Nanobody mutants against a glutaredoxin domain-containing protein

Target, a glutaredoxin domain-containing protein from Pentapetalae: MDRVRELASKKAAVIFTKSSCYMCHSITQLFYELGASPAVHELDKDAYGREMEWALRSMGCNPSVPAVFIGGKFVGSSKDVISLHVDGSLKQMLMAAKAIWF

Starting binder, a 124-residue nanobody: QVQLVESGGGLVQPGGSLRLSCAASGFLSNILMMNWVRQPPGKGLEWVSAINIRVGPAYYADSVEGRFTIIRDNDKKMVYLQMTSLKTEDTAVYYCARVSAYLESDDWGSDEPEGQGTQVTVSS

The two are predicted to dock like this:
Amino acid sequence: MDRVRELASKKAAVIFTKSSCYMCHSITQLFYELGASPAVHELDKDAYGREMEWALRSMGCNPSVPAVFIGGKFVGSSKDVISLHVDGSLKQMLMAAKAIWF
Amino acid sequence: QVQLVESGGGLVQPGGSLRLSCAASGFLSNILMMNWVRQPPGKGLEWVSAINIRVGPAYYADSVEGRFTIIRDNDKKMVYLQMTSLKTEDTAVYYCARVSAYLESDDWGSDEPEGQGTQVTVSS
Repeated sequence: MDRVRELASKKAAVIFTKSSCYMCHSITQLFYELGASPAVHELDKDAYGREMEWALRSMGCNPSVPAVFIGGKFVGSSKDVISLHVDGSLKQMLMAAKAIWF
Repeated sequence: QVQLVESGGGLVQPGGSLRLSCAASGFLSNILMMNWVRQPPGKGLEWVSAINIRVGPAYYADSVEGRFTIIRDNDKKMVYLQMTSLKTEDTAVYYCARVSAYLESDDWGSDEPEGQGTQVTVSS
């Protein structure tokens, strides 16, 4: 829990991923298309990755990756992000967190 | 509901070319991105390429950039992977995988693509 919240607070957009997760890669590219530069943390390459995965699941992230934070606040996983993108809310959230500027 | 069928794999020599096809059927209008991923023998999945279906930007892993081209045909609901300058390291089962705006099932508990894949073998 503490490590996830610590890492999530360090940048305006933060995504927790796994190297084998193609959905994670697609969500990361979507952020780049919107003009954001998210911090990407690969759980399978972190010594505390299993603990972070448990923490993300306990926060309600299902599936556990991708796990997206904007402005230090948990947004959700791929379905949540895609839903926000489709209705335009994702771009607004990124602007409000100063992850992008127009 | 949406089904993805990969085809076009085969045996080629190093330096050769192949064109893979991904046919999408069912509820096709909501696909945001299509990806190619591959599984080399005895290894996990590796992301290869993606294309934004609606607006067209294409993206590539460093290992294939300049050699592979992802191509969409929106009228036929097809995505292709044109591979050139193939190397033995490109040997893998290749899968396409979708990111959809409306997901009736979003259980990715297995990290595996939905289709059967198509085998590409690059060998002298």

The target site comprises helical residues Y22, M23, H25, S26, Q29, L30, E33, S78, K79, I82 and V86, and loop residues S19, S20 and P63. Numbering is sequential along each chain, with no antibody scheme applied. All structures and outcomes here are computed, and none has been checked by experiment.

Each mutation is made in the best binder so far, called the incumbent, and is carried forward only if the mutant takes its place.

1. Problem: Could A101Y boost the binder's affinity for the target? Solution: No, it is predicted to reduce binding. Binder A101 only grazes target I82 and V86, and with tyrosine the complex cannot be modelled reliably. There may be too little room for a ring.

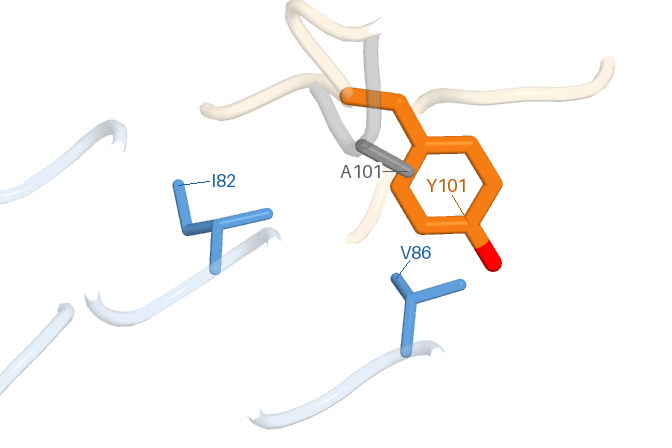
A101Y beside target I82 and V86, with the old side chain gray, the new one orange and target residues blue. The close-ups each come from a single predicted structure, whose polar contacts are dashed; only those that persist from model to model count as bonds in the text.

2. Problem: Can I order V55T without worrying about losing binding? Solution: Yes, predicted binding improves greatly, and this mutant becomes the incumbent. Binder V55 has no consistent target contact, whereas threonine brushes target E33, and binder W108 gains packing against target S78. A hydroxyl may suit the nearby carboxylate better than a methyl does, though so light a contact hardly explains the size of the gain.

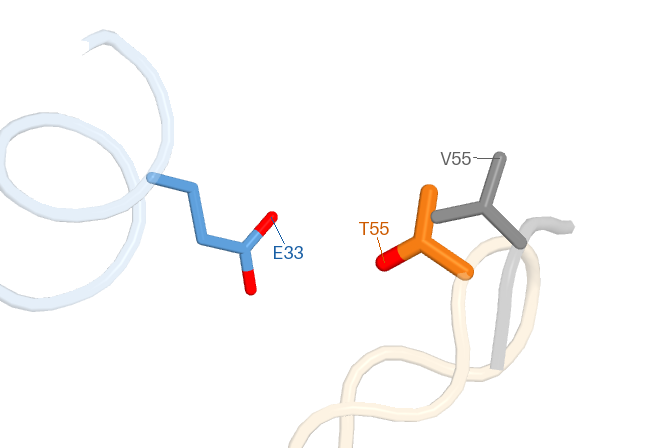
V55T beside target E33.

3. Problem: Is binding preserved in the P57R mutant? Solution: It is predicted to be preserved and improved, so R57 joins T55 in the incumbent. Proline only skims target E33, while arginine rests against it, and binder M33 picks up contact with target Q29. Attraction between opposite charges plausibly helps.

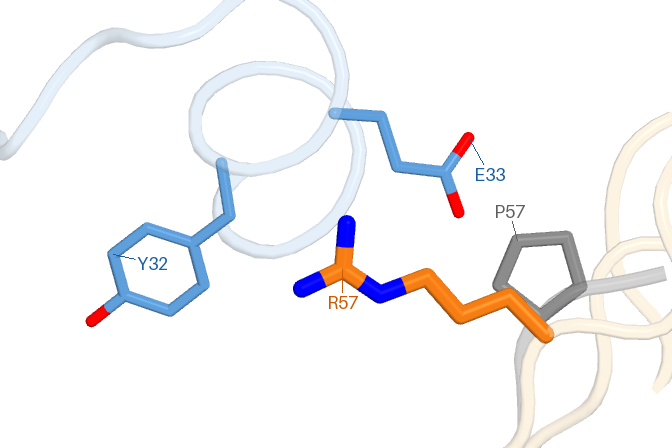
P57R with target Y32 and E33.

4. Problem: How does R57S stack up against the incumbent? Solution: It falls behind in predicted binding. Serine scarcely reaches target E33, and binder M33 loses its contact with target Q29. A short, neutral side chain apparently cannot replace arginine's reach and charge.

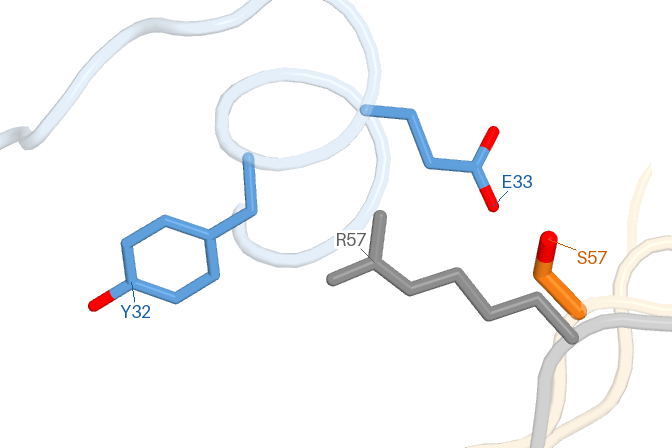
R57S with target Y32 and E33.

5. Problem: Is the G109Y mutant predicted to bind more strongly? Solution: No, it appears comparable, and G109 stays. Glycine just grazes target P63, while tyrosine lies against target M23, P63 and S78. Binder W108, however, loses its packing with target K79, which may offset the added surface.

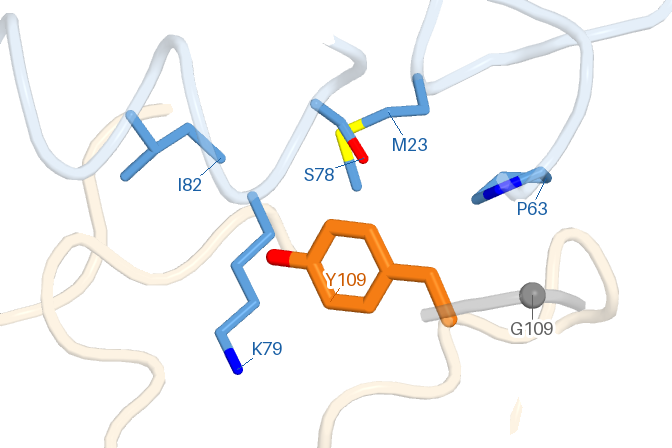
G109Y among target M23, P63, S78, K79 and I82.

6. Problem: Could N35L boost affinity? Solution: No, predicted binding falls sharply. Binder N35 sits against target Y22 and hydrogen-bonds to target S26, but the leucine mutant has no dependable binding geometry. Leucine is similar in size yet nonpolar, which suggests that the amide's hydrogen bond matters.

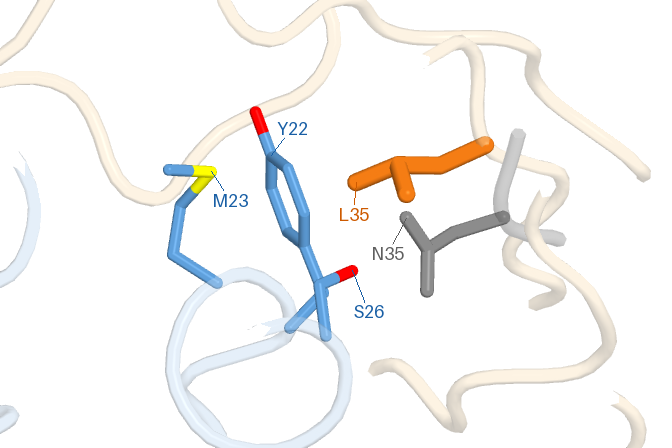
N35L with target Y22, M23 and S26.

7. Problem: Can I order S100D without sacrificing binding? Solution: Yes, binding is expected to hold steady, and the incumbent stands. Serine and aspartate both make only glancing contact with target I82, so the new charge probably has little to act on.

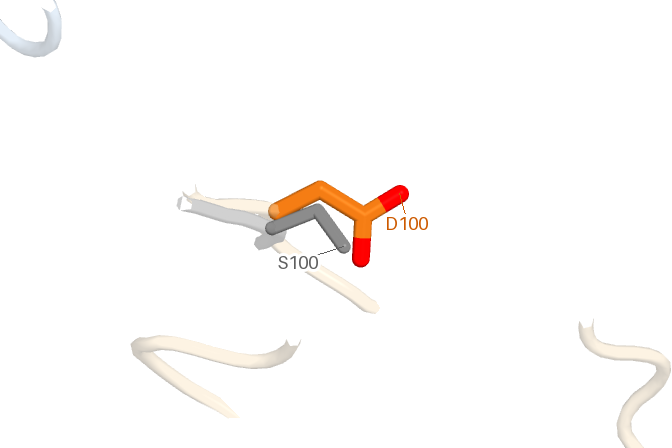
S100D, with no target residue close enough to be drawn.

8. Problem: Is binding preserved with N52T? Solution: No, it is greatly reduced in the prediction. Binder N52 lies against target E33 and hydrogen-bonds to it, while threonine yields no convincing complex. Although polar, the shorter, branched side chain may be unable to place its hydroxyl where the amide sits.

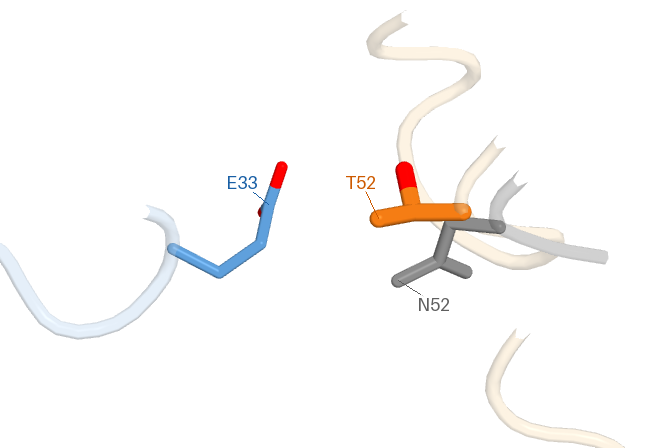
N52T beside target E33.

9. Problem: How does R57Y compare with the incumbent? Solution: It trails in predicted binding. Tyrosine rests against target E33 just as arginine does, so contact alone does not explain the drop. Arginine's lead over proline, serine and tyrosine points to a benefit from positive charge.

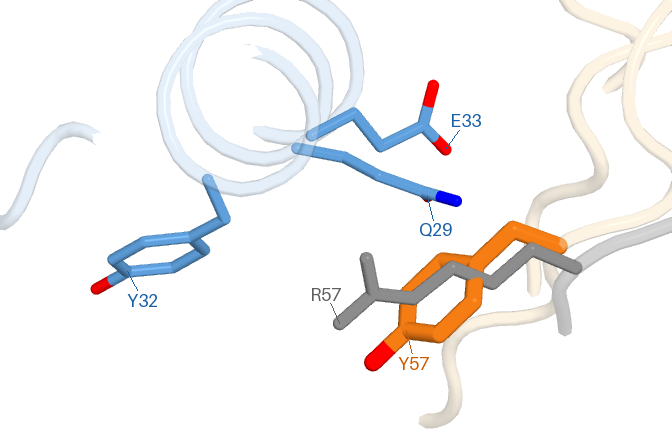
R57Y with target Q29, Y32 and E33.

10. Problem: Is W108Y predicted to strengthen binding? Solution: No, it looks comparable, so W108 remains. Tryptophan covers target M23, K79 and I82. Tyrosine keeps the latter two and adds a backbone hydrogen bond with target S78, in what seems an even trade.

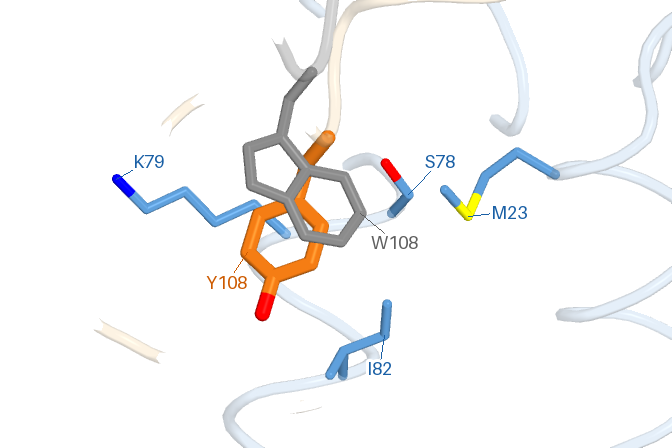
W108Y among target M23, S78, K79 and I82.

11. Problem: Could V99W raise affinity? Solution: No, a large loss is predicted. Binder V99 nestles against target Y22, M23 and S26, and the tryptophan mutant cannot be placed with confidence. The bulky indole probably overfills a space that suits valine.

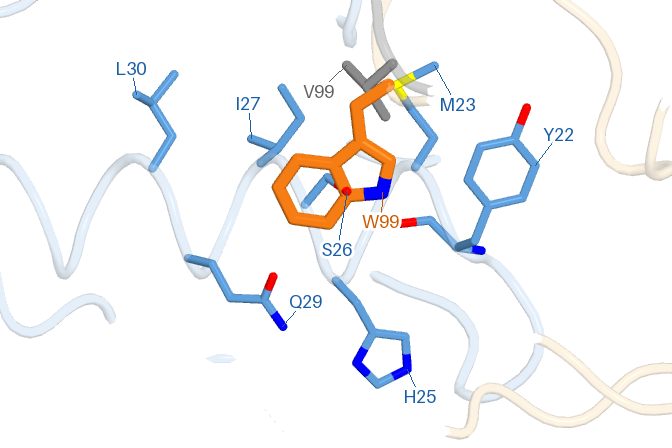
V99W laid onto the earlier design's pose, with nearby target residues including Y22, M23 and S26.

12. Problem: Can I order N52Y without fear of losing binding? Solution: No, binding is expected to drop steeply. Asparagine's hydrogen bond and packing with target E33 give way to an uncertain model of the complex. Tyrosine can also donate a hydrogen bond, but its ring likely holds the donor too far out.

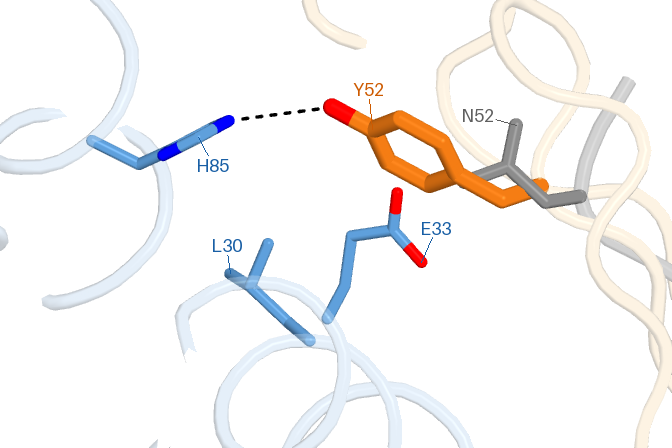
N52Y with target L30, E33 and H85.

13. Problem: Does the N52R mutant preserve binding? Solution: No, predicted binding is much weaker. Arginine could in principle pair with target E33, asparagine's hydrogen-bond partner, yet no reliable arrangement emerges. Together with threonine and tyrosine, this suggests that position 52 depends on asparagine's particular size and shape.

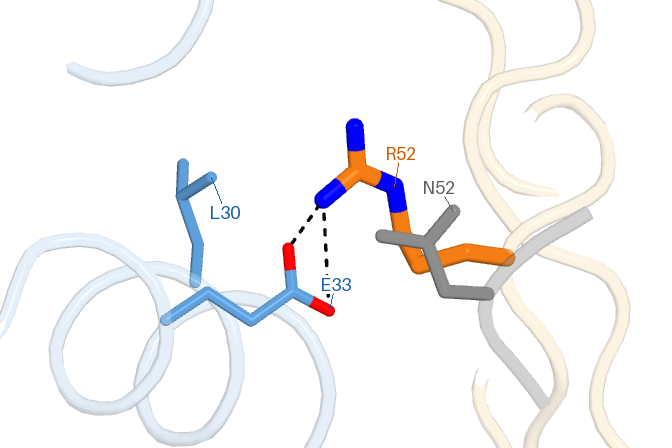
N52R with target L30 and E33.

14. Problem: How does G109D stack up against the incumbent? Solution: It is roughly level in predicted binding and is not kept. Aspartate replaces glycine's faint contact with target P63 with a hydrogen bond to target S78. The cost of stripping water from a carboxylate may cancel that gain.

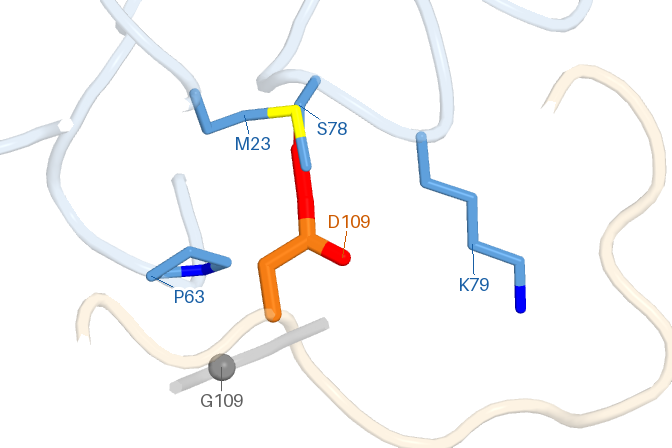
G109D among target M23, P63, S78 and K79.

15. Problem: Is the N35I mutant predicted to bind more strongly? Solution: No, it appears to bind far more weakly. Where asparagine engages target Y22 and S26, isoleucine leaves the binder without a trustworthy placement. Like leucine, it has no side-chain group to hydrogen-bond with target S26, a likely cause of both losses.

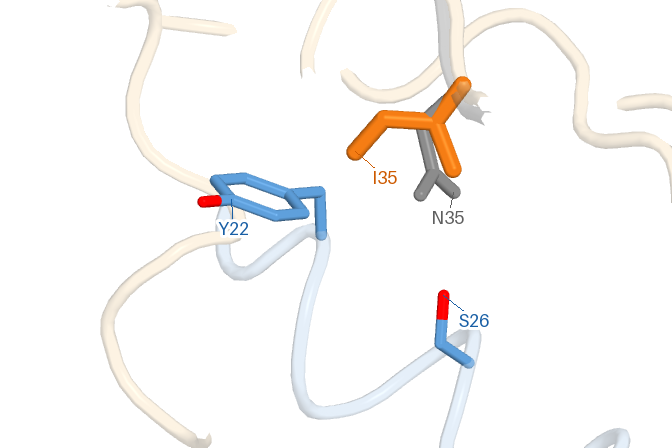
N35I laid onto the earlier design's pose, with target Y22 and S26.

16. Problem: Can I order Y59G without giving up binding? Solution: Yes, predicted binding holds steady, though the incumbent keeps Y59. Tyrosine lies across target Q29 and E33 and hydrogen-bonds to the latter, whereas glycine merely brushes target Q29. Binder T55 gains a hydrogen bond to target E33, which may compensate.

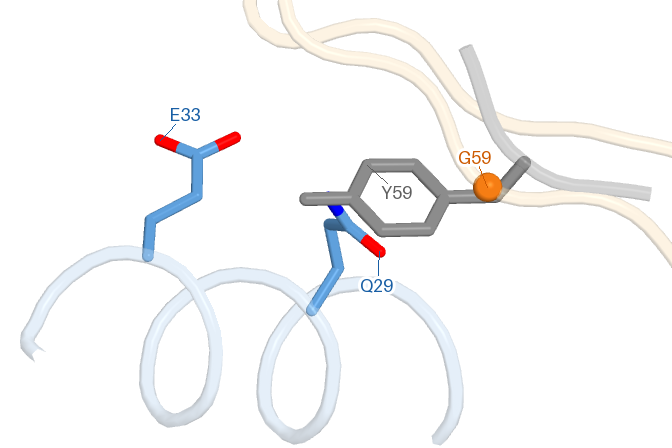
Y59G with target Q29 and E33.

17. Problem: Is binding preserved with L103Q? Solution: Yes, it is essentially preserved in the prediction, and the incumbent is unchanged. Leucine leans on target K79, while glutamine makes no lasting target contact. That packing seems to contribute little.

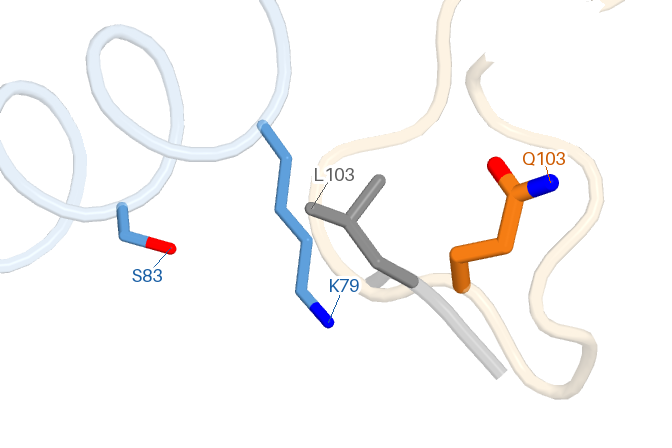
L103Q with target K79 and S83.

18. Problem: How does M33F measure up to the incumbent? Solution: It comes out ahead in predicted binding and becomes the incumbent. Phenylalanine keeps methionine's contacts with target S26 and Q29 and extends to target L30 and E33. The broad, rigid ring probably covers this helix face more fully.

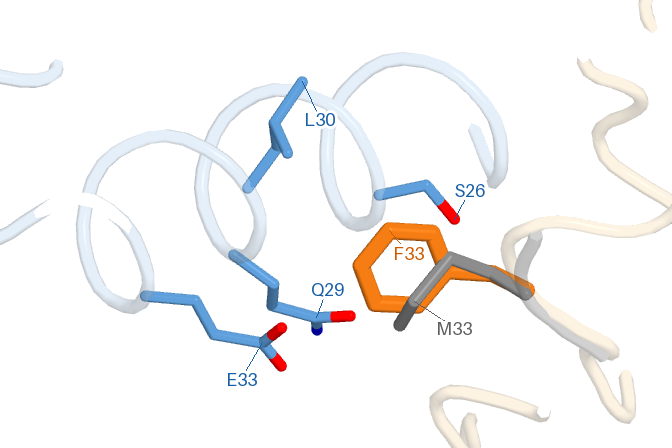
M33F with target S26, Q29, L30 and E33.

19. Problem: Is L32V predicted to strengthen binding? Solution: No, the mutant appears to bind more weakly. Both side chains meet target I82. Binder V99 gains contact with target I82 and binder L103 with target K79, but binder F33 loses target E33. Shortening residue 32 may shift the neighboring ring unfavorably.

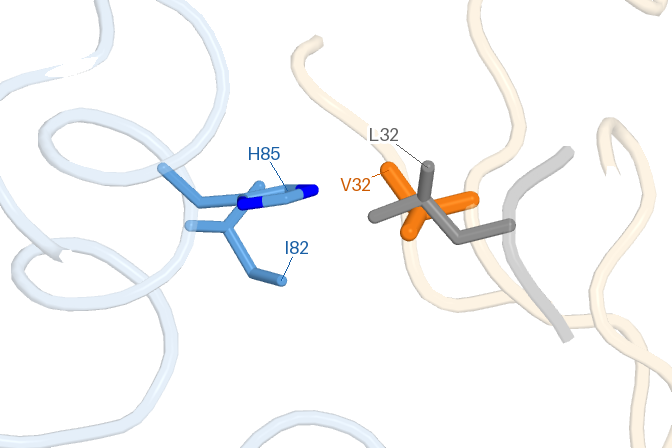
L32V with target I82 and H85.

The best design overall carries V55T, P57R and M33F. Its interface is modelled with confidence, and its predicted binding is far better than that of the start.

Final sequence: QVQLVESGGGLVQPGGSLRLSCAASGFLSNILFMNWVRQPPGKGLEWVSAINIRTGRAYYADSVEGRFTIIRDNDKKMVYLQMTSLKTEDTAVYYCARVSAYLESDDWGSDEPEGQGTQVTVSS

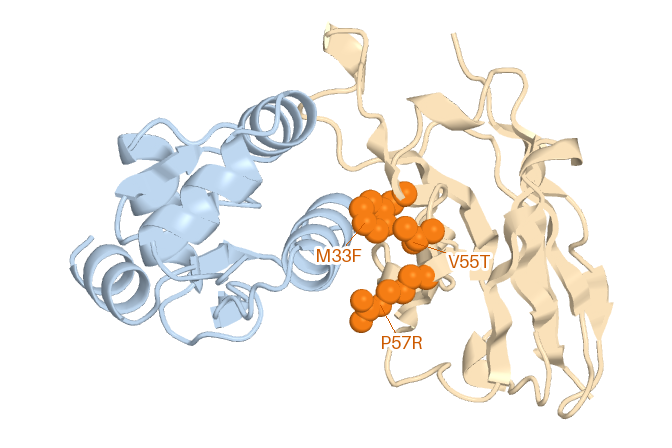
The whole final complex, with the target pale blue, the binder pale orange and side chains that differ from the start as orange spheres.

The predictions favor a binder that surrounds target E33 with suitable polar partners: asparagine at 52 for a hydrogen bond, threonine at 55 and a long, positive arginine at 57. Along the same stretch of the target, they favor phenylalanine at binder position 33 over target S26, Q29, L30 and E33. They also favor asparagine at binder 35 against target Y22 and S26, with a compact valine at binder 99 nearby.

Leucine is preferred to valine at binder 32, opposite target I82, while either tryptophan or tyrosine serves at binder 108. Binder V37, W47 and A97 also meet target Y22, and binder Y102 meets target V86, but these positions are untested.

The predictions argue against replacing binder N52, making N35 hydrophobic, removing the charge of R57, or putting large rings at 99 and 101. Binder positions 59, 100, 103 and 109 tolerate the mutations tried without benefiting, so an added contact does not by itself promise better predicted binding.